The target is a type II toxin-antitoxin system RelE/ParE family toxin from Furfurilactobacillus rossiae.

Target sequence, possibly one domain of the protein: MTFSVEITDVVHAQLDEIYVQVSSNFGKAIAKKSIDKIIEQIMNLSVFPRMGHNGRKAGLNIPSNYYLLFLKRNTLVYQIIDDEKIILIEEIYDAHQEIATAIQNKIGIQRIQQKPEL

Starting nanobody, numbered sequentially along the chain: QVQLQESGGGLVQAGGSLRLSCAAAGRISGAEAMGWFRQAPGKEREFVGTMFRRPSSTYYADSVKGRFIISRDNAKNTVYLQMNSLKPEDTAVYYCAALTSLTRDASNVDYWGQGTQVTVSS

Computed backbone of the complex, before any changes:
Amino acid sequence: MTFSVEITDVVHAQLDEIYVQVSSNFGKAIAKKSIDKIIEQIMNLSVFPRMGHNGRKAGLNIPSNYYLLFLKRNTLVYQIIDDEKIILIEEIYDAHQEIATAIQNKIGIQRIQQKPEL
Amino acid sequence: QVQLQESGGGLVQAGGSLRLSCAAAGRISGAEAMGWFRQAPGKEREFVGTMFRRPSSTYYADSVKGRFIISRDNAKNTVYLQMNSLKPEDTAVYYCAALTSLTRDASNVDYWGQGTQVTVSS
Repeated sequence: MTFSVEITDVVHAQLDEIYVQVSSNFGKAIAKKSIDKIIEQIMNLSVFPRMGHNGRKAGLNIPSNYYLLFLKRNTLVYQIIDDEKIILIEEIYDAHQEIATAIQNKIGIQRIQQKPEL
Repeated sequence: QVQLQESGGGLVQAGGSLRLSCAAAGRISGAEAMGWFRQAPGKEREFVGTMFRRPSSTYYADSVKGRFIISRDNAKNTVYLQMNSLKPEDTAVYYCAALTSLTRDASNVDYWGQGTQVTVSS
């Protein structure tokens, strides 16, 4: 049984930003390939939901169903909702960012304050 | 009600090309992607490829990667499947699909077209 993948408005904006940056630096053809590669990895999560690393086991202070997928230039943060068979893509960070700090500032605040479920 | 109508199918010799069109009638609310599946005789409907809404991005099954190209005309609300270097194995009914979440699984598709036959002869 495979998962379906949901993408937040935040992630849509982050993908747009990646496209613009790569297009400006390397041209539209390379930017399209970069986005296609990210989407390909996101689609692979539907078959292999746990191919990323568990965030809590990696020492991050986040809920236990959060995972990190390390890509060449980015880190994808997602949660596995086993009951619904859903992968929810939460954030895409630059690979050089301080991941622990970025997660606490964005994901912790949004999930704790607004989400009525896990 | 959303209606998806495929066109452009037909008979073509191996190595040839065809371009399928999928016109959406009405508004597809909540769709994250539009794409293509296909069903060969005696087989289950299988994923061919999809075009992500924003930013525009394409993702293909391994069996068609490099030969098939999905494109979109936003003004006409139409998605295309350009099929190049066709093989007899590509013979199938091709279905347009609209998706509110990303999936390779036909059971998770929200809206189907009626299908168009593509036959590739030796």

All structures and binding outcomes here come from prediction rather than measurement.

## Variant 1: positions 53 and 101

R53L + S101R is predicted to be a large upgrade to binding and becomes the best design so far. In the binder's CDR3, Ser101 only grazes a target strand, whereas Arg101 lies along the target's Ser4, Val5, Glu6 and Ile86 and forms a salt bridge with Glu6. In CDR2, Arg53 hardly reaches the target's His12, and Leu53 makes no lasting contact. The long, positive Arg101 is the likelier contributor, although the substitutions are not separated.

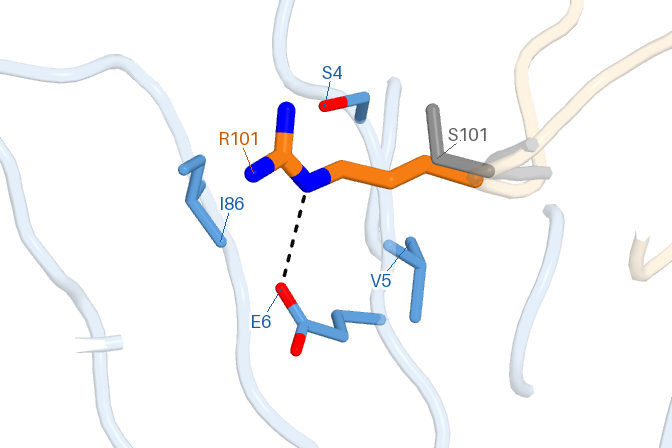
S101R beside the target's Ser4, Val5, Glu6 and Ile86, with the old side chain gray, the new one orange and target residues blue. Here and below, any dashes link polar atoms that lie close in one sampled model; a bond that most other predictions lack is treated as absent in the text.

## Variant 2: positions 57 and 103

After S57H + T103I, the binder is expected to bind far more loosely, and the pair is discarded. Ser57 in CDR2 hydrogen-bonds to Asp36 and touches Ile39 on a target helix, while Thr103 in CDR3 rests against the target's Ser4. The variant has no reliable predicted placement. A histidine ring may crowd the helix, but the loss of the threonine hydroxyl could also matter.

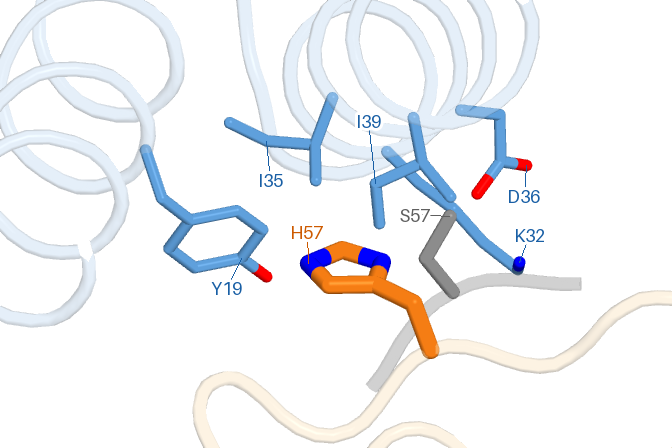
S57H near the target's Lys32, Ile35, Asp36 and Ile39.

## Variant 3: positions 57 and 59

For S57P + Y59E, predicted binding goes down sharply, and neither substitution is kept. Pro57 touches the target's Ile35 and Ile39 but lacks the hydroxyl that bonds to Asp36. Also in CDR2, Tyr59 covers the target's Glu40 and Met43, whereas Glu59 retains only Met43. Replacing an aromatic ring with a negative charge near Glu40 plausibly compounds the missing hydrogen bond.

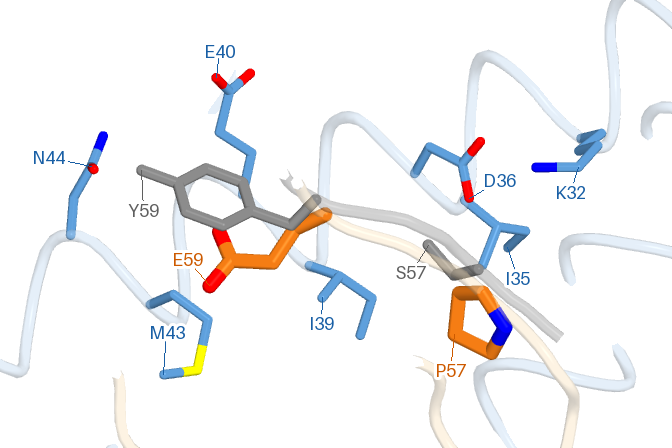
S57P + Y59E with the target's Ile35, Asp36, Ile39, Glu40 and Met43.

## Variant 4: positions 31 and 104

When A31I + R104I is introduced, the complex is predicted to be tighter, and this becomes the best design so far. Position 31 in CDR1 has no persistent target contact with either residue. In CDR3, Arg104 touches the target's Met43 and Val47, and Ile104 only Val47. A compact hydrophobic side chain may suit that nonpolar patch better than a charged one. The binder's Arg54 also gains a salt bridge to the target's Asp9, so the source of the improvement is uncertain.

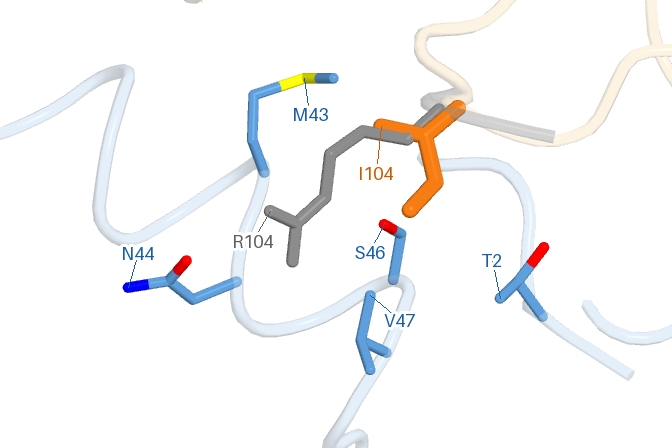
R104I near the target's Thr2, Met43 and Val47.

## Variant 5: positions 57 and 102

With S57P + L102F, the binder is predicted to bind much less avidly, so the pair is dropped. Phe102 in CDR3 preserves the leucine's backbone hydrogen bond to the target's Val5 and its contact with Met43, adding packing against Val5 and Ile7. Pro57 sits against the target's Ile35, Asp36 and Ile39, again without the serine's hydrogen bond. The recurrence of proline makes it the stronger suspect, though the bulkier Phe102 is not cleared.

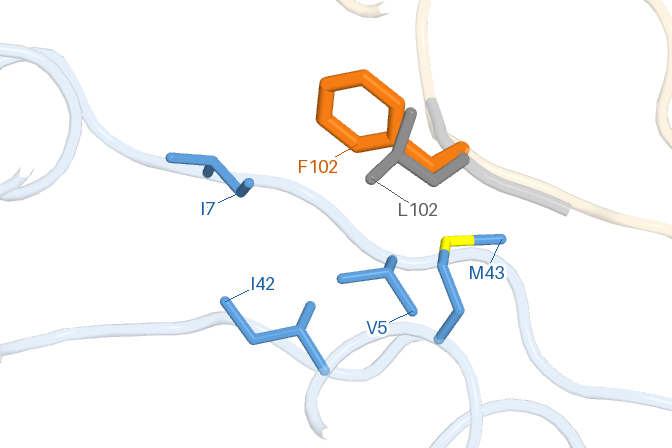
L102F among the target's Val5, Ile7, Ile42 and Met43.

## Variant 6: positions 101 and 108

After R101S + N108D, the binder is expected to hold the target far more loosely than the best design so far, which stands. Ser101 hydrogen-bonds to the target's Ser4 but gives up the arginine's salt bridge to Glu6 and its reach to Ile86. Asp108 in CDR3 largely loses the asparagine's contact with Ser4. Both substitutions make the loop more negative, which probably suits a strand bearing Glu6 poorly.

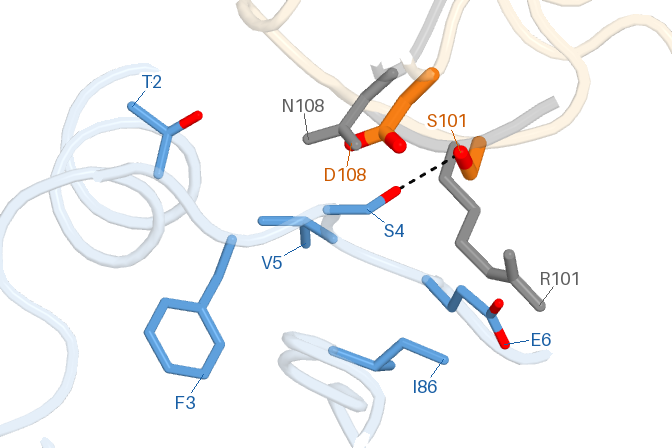
R101S + N108D beside the target's Ser4, Val5, Glu6 and Ile86.

## Variant 7: positions 32 and 101

E32N + R101W is a large predicted downgrade to binding and is not retained. It replaces Glu32 in CDR1, a hydrogen-bond partner of the target's His12, along with the arginine that pairs with the target's Glu6. No dependable complex emerges, so the new contacts are unknown. Asparagine may be too short to reach His12, and rigid tryptophan may fit badly where flexible arginine follows the strand.

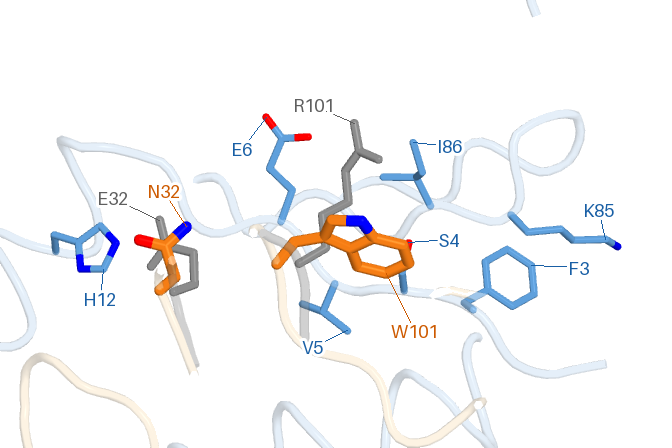
E32N + R101W laid onto the earlier design's pose, with the target's Ser4, Glu6, His12 and Ile86.

## Variant 8: positions 55 and 106

After P55F + A106S, the binder is predicted to bind more tightly, and the variant becomes the best design so far. Pro55 in CDR2 touches the target's Leu15 and Ile35; Phe55 keeps these and extends to Asp16 and Tyr19. Its ring appears to fill more of the largely hydrophobic surface between the helices. Nearby, the binder's Arg54 trades the target's Asp9 for Asp16, and the Ser56 backbone bonds to the target's Lys32. Position 106 in CDR3 makes no steady contact before or after, which points to Phe55 without isolating it.

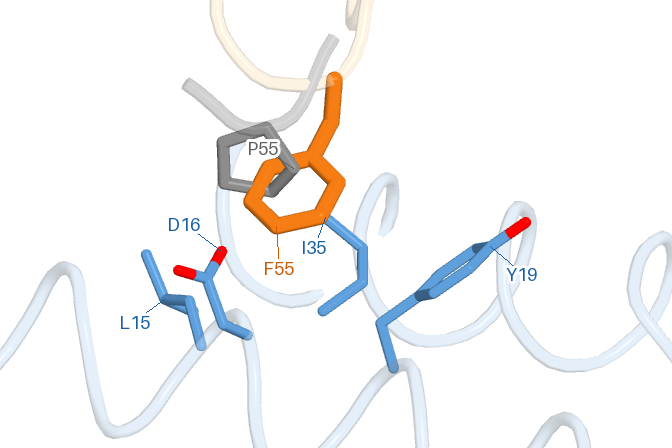
P55F among the target's Leu15, Asp16, Tyr19 and Ile35.

## Variant 9: positions 57 and 104

For S57D + I104L, computed binding falls steeply, and both substitutions are set aside. The variant cannot be placed on the target with confidence. Aspartate would put a negative charge beside the target's Asp36, where Ser57 supplies a hydrogen bond, making repulsion a reasonable explanation. Leucine is a milder change to Ile104, which contacts the target's Thr2 and Val47, but its share is unknown.

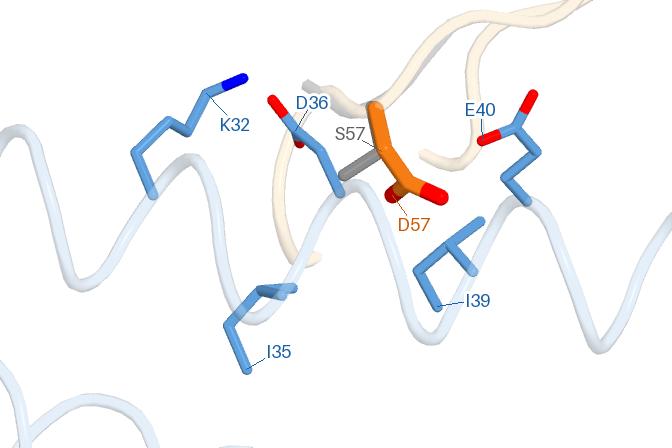
S57D laid onto the earlier design's pose, near the target's Asp36, Ile39 and Glu40.

## Variant 10: positions 54 and 57

When R54P + S57G is introduced, the modelled complex is weaker, and the best design so far is unchanged. Pro54 in CDR2 still touches the target's His12 but cannot replace the arginine's salt bridge to Asp16. Gly57 only brushes the target's Lys32 and Asp36, losing the serine's hydrogen bond. New links from the binder's Thr58 backbone to the target's Asp36, and from framework Lys65 to the target's Glu40, apparently do not compensate.

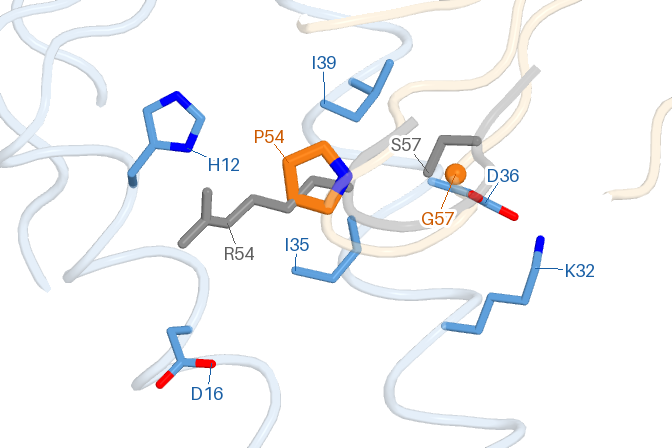
R54P + S57G with the target's His12, Asp16, Lys32 and Asp36.

## Variant 11: positions 55 and 103

With F55I + T103K, the binder is expected to bind far less avidly, and the pair is not carried forward. The prediction yields no trustworthy binding arrangement. Isoleucine is hydrophobic but lacks the flat ring with which Phe55 spans the target's Leu15, Tyr19 and Ile35, so shape may matter here. Lysine meanwhile introduces length and charge where the small Thr103 meets the target's Ser4. Either could be responsible.

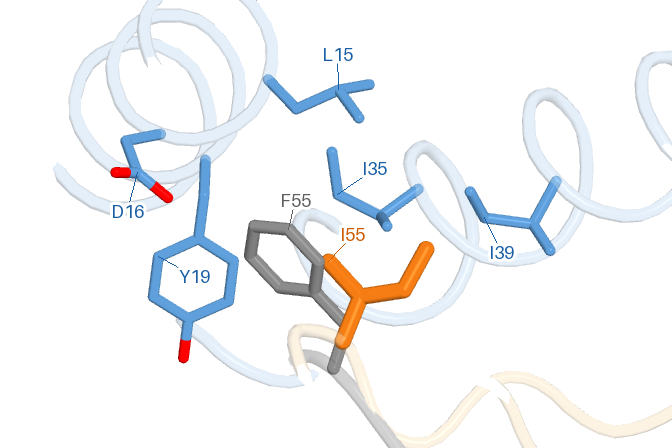
F55I laid onto the earlier design's pose, among the target's Leu15, Asp16, Tyr19 and Ile35.

## Variant 12: positions 55 and 57

After F55Y + S57G, the predicted hold on the target is much looser than that of the best design so far, which remains in place. Tyr55 hydrogen-bonds to the target's Asp16, including its backbone, but loses the phenylalanine's contact with Tyr19. Gly57 again forfeits the bond to the target's Asp36. Because the earlier Gly57 variant also fares worse, the decline cannot be assigned to tyrosine alone.

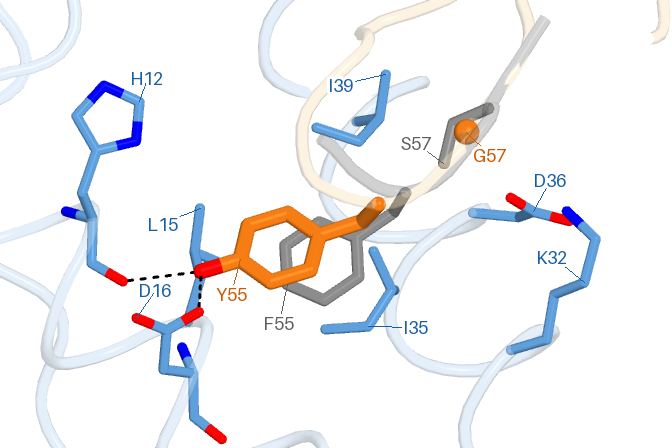
F55Y + S57G with the target's Leu15, Asp16, Ile35 and Asp36.

## Variant 13: positions 28 and 55

I28L + F55H amounts to a downgrade in predicted binding and is discarded. Position 28 in CDR1 has no stable target contact with either residue. His55 retains the target's Leu15 and Ile35 and hydrogen-bonds to Asp16, but, like tyrosine, it loses Tyr19. This suggests that a nonpolar ring reaching Tyr19 is worth more here than a polar ring bonded to Asp16.

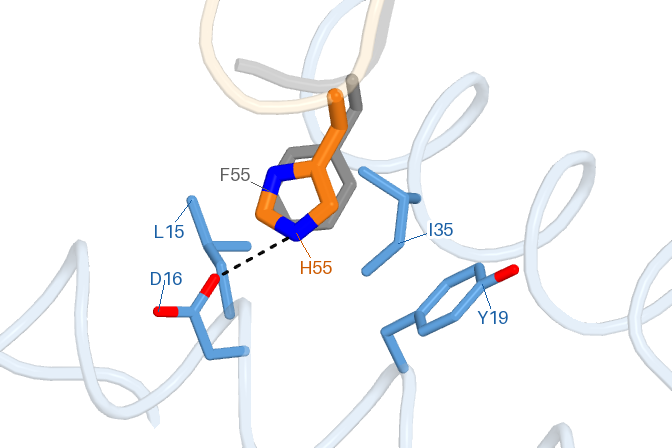
F55H among the target's Leu15, Asp16, Tyr19 and Ile35.

## Variant 14: positions 54 and 101

After R54K + R101Q, the binder is predicted to bind about as before, so the best design so far keeps both arginines. Lys54 preserves the salt bridge to the target's Asp16 and hydrogen-bonds to the His12 backbone. Gln101 gives up the target's Val5 and Ile86 but still touches Ser4, and a hydrogen bond to Glu6 replaces the salt bridge. In this pairing, at least, a long polar side chain at 101 seems sufficient without a positive charge.

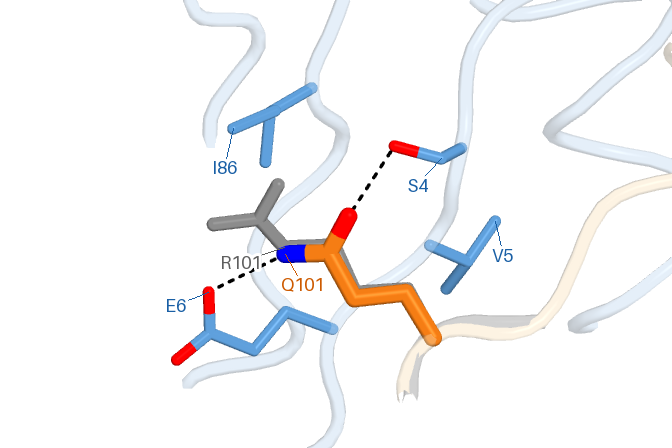
R101Q beside the target's Ser4, Val5, Glu6 and Ile86.

## Variant 15: positions 102 and 104

For L102I + I104V, predicted binding goes down, and the pair is dropped. Ile102 keeps the leucine's backbone bond to the target's Val5 and its contact with Met43. The shorter Val104 still meets the target's Val47 but no longer reaches Thr2. That lost packing may account for the decline, although branching close to the backbone at 102 could also strain the loop.

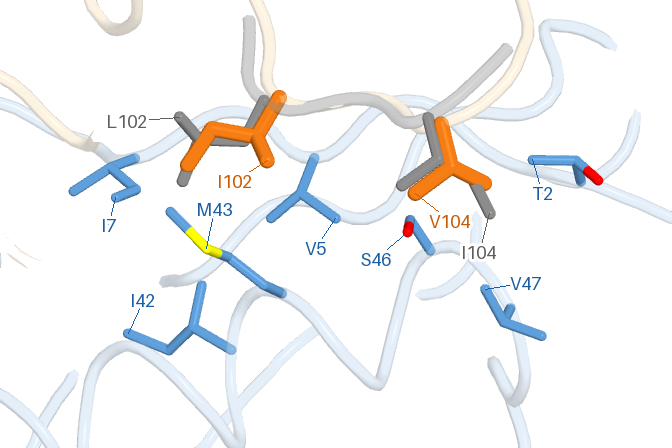
L102I + I104V with the target's Thr2, Val5, Met43 and Val47.

## Variant 16: positions 52 and 103

When F52Y + T103L is introduced, the computed complex is weaker, and neither substitution is adopted. Tyr52 in CDR2 keeps the phenylalanine's contacts with the target's Ile7 and Ile39 and adds a hydrogen bond to His12. Leu103, like threonine, touches the target's Ser4. These contacts do not explain the result. Small shifts may contribute, since the binder's Thr50, Arg101 and Ile104 lose the target's Met43, Val5 and Val47, respectively.

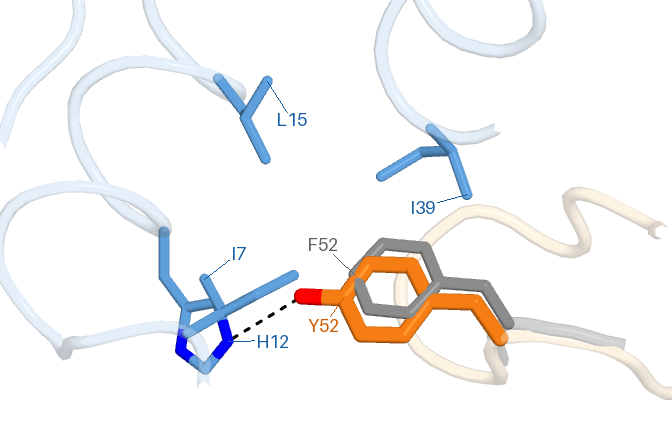
F52Y among the target's Ile7, His12, Leu15 and Ile39.

## Variant 17: positions 55 and 101

With F55E + R101K, the binder is expected to bind much less avidly, and the pair is rejected. No credible docked structure is obtained. Glutamate would replace the Phe55 ring with a negative charge amid the target's Leu15, Tyr19 and Ile35, close to the acidic Asp16. Lys101 conserves the charge facing the target's Glu6, so glutamate is the more probable cause, although lysine is not tested alone.

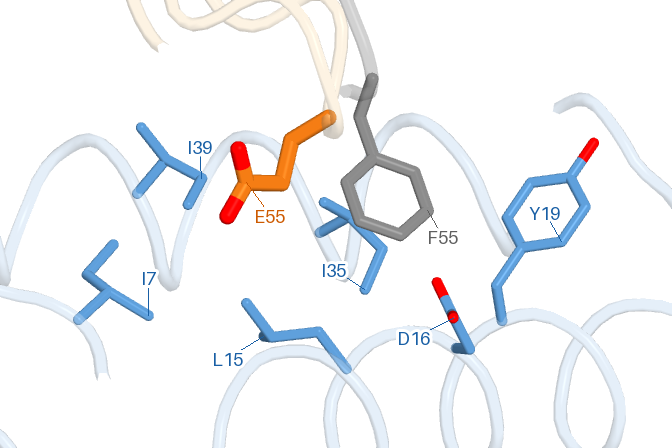
F55E laid onto the earlier design's pose, among the target's Leu15, Asp16, Tyr19 and Ile35.

## Variant 18: positions 56 and 101

After S56R + R101Q, the binder is predicted to hold on far more loosely than the best design so far, which is retained. Gln101 contacts the target's Ser4 and Glu6 as it does in variant 14, where no net loss appears, so suspicion falls on Arg56. This CDR2 residue loses the serine's backbone bond to the target's Lys32, and the binder's Phe55 loses the target's Tyr19. A large positive side chain near Lys32 may displace the loop.

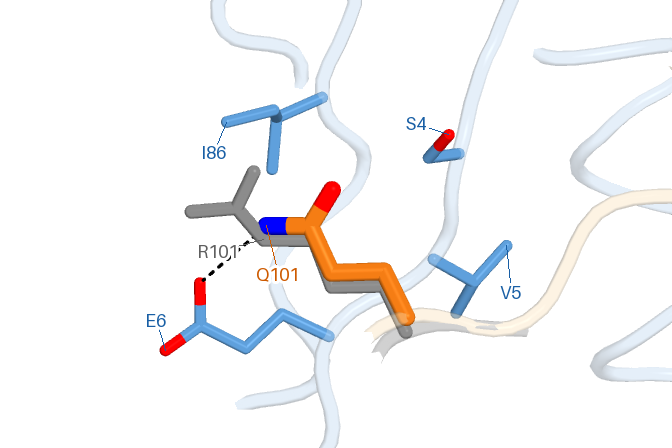
R101Q with the target's Ser4, Val5, Glu6 and Ile86.

## Variant 19: positions 28 and 30

I28L + G30S is essentially neutral for predicted binding and is not carried forward. Neither CDR1 position makes sustained contact with the target, before or after substitution. The apparent tolerance of Leu28 also strengthens the inference that His55 causes the decline in variant 13.

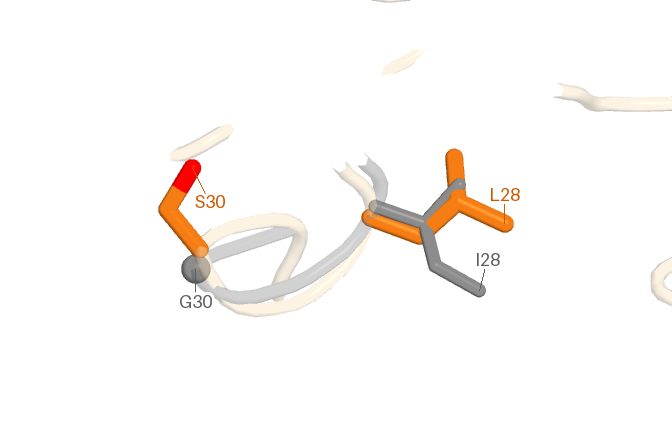
I28L + G30S, with no target residue close enough to be drawn.

## The final design and the target's preferences

The best design overall is variant 8, which accumulates R53L + S101R, A31I + R104I and P55F + A106S. Its interface is modelled with confidence, and it is predicted to bind far better than the starting nanobody.

Final sequence: QVQLQESGGGLVQAGGSLRLSCAAAGRISGIEAMGWFRQAPGKEREFVGTMFLRFSSTYYADSVKGRFIISRDNAKNTVYLQMNSLKPEDTAVYYCAALTRLTIDSSNVDYWGQGTQVTVSS

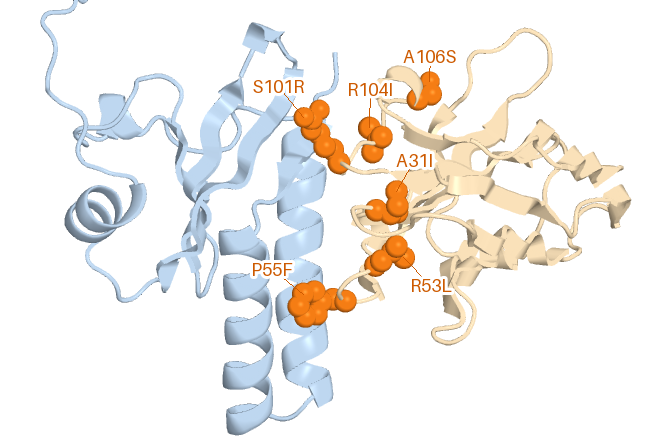
The whole final complex, with the target pale blue, the binder pale orange and side chains that differ from the start as orange spheres.

The predictions favor a binder that covers the target's helices with CDR2 and runs CDR3 along its N-terminal strand. In CDR2, they favor Phe55 against the target's Leu15, Tyr19 and Ile35, Phe52 against Ile7 and Ile39, and Tyr59 over Glu40 and Met43. Position 54 suits arginine or lysine, paired with the target's Asp16. Serine is preferred at 56, near the target's Lys32, and at 57, where it bonds to Asp36; every variant replacing Ser57 fares worse. In CDR1, Glu32 supplies a hydrogen bond to the target's His12.

In CDR3, the predictions favor a long side chain at 101 that bonds to the target's Glu6, namely arginine or possibly glutamine. Leu102 joins the target's Val5 backbone and touches Met43, Thr103 and Asn108 meet Ser4, and Ile104 spans Thr2 and Val47.

Because substitutions come in pairs, individual preferences remain inferences. Taken together, the predictions disfavor new acidic residues near the target's Asp16, Asp36 or Glu40, polar or non-aromatic replacements for Phe55, and larger side chains at binder positions 56, 57 and 103. They also argue against trading nonpolar packing for an extra hydrogen bond.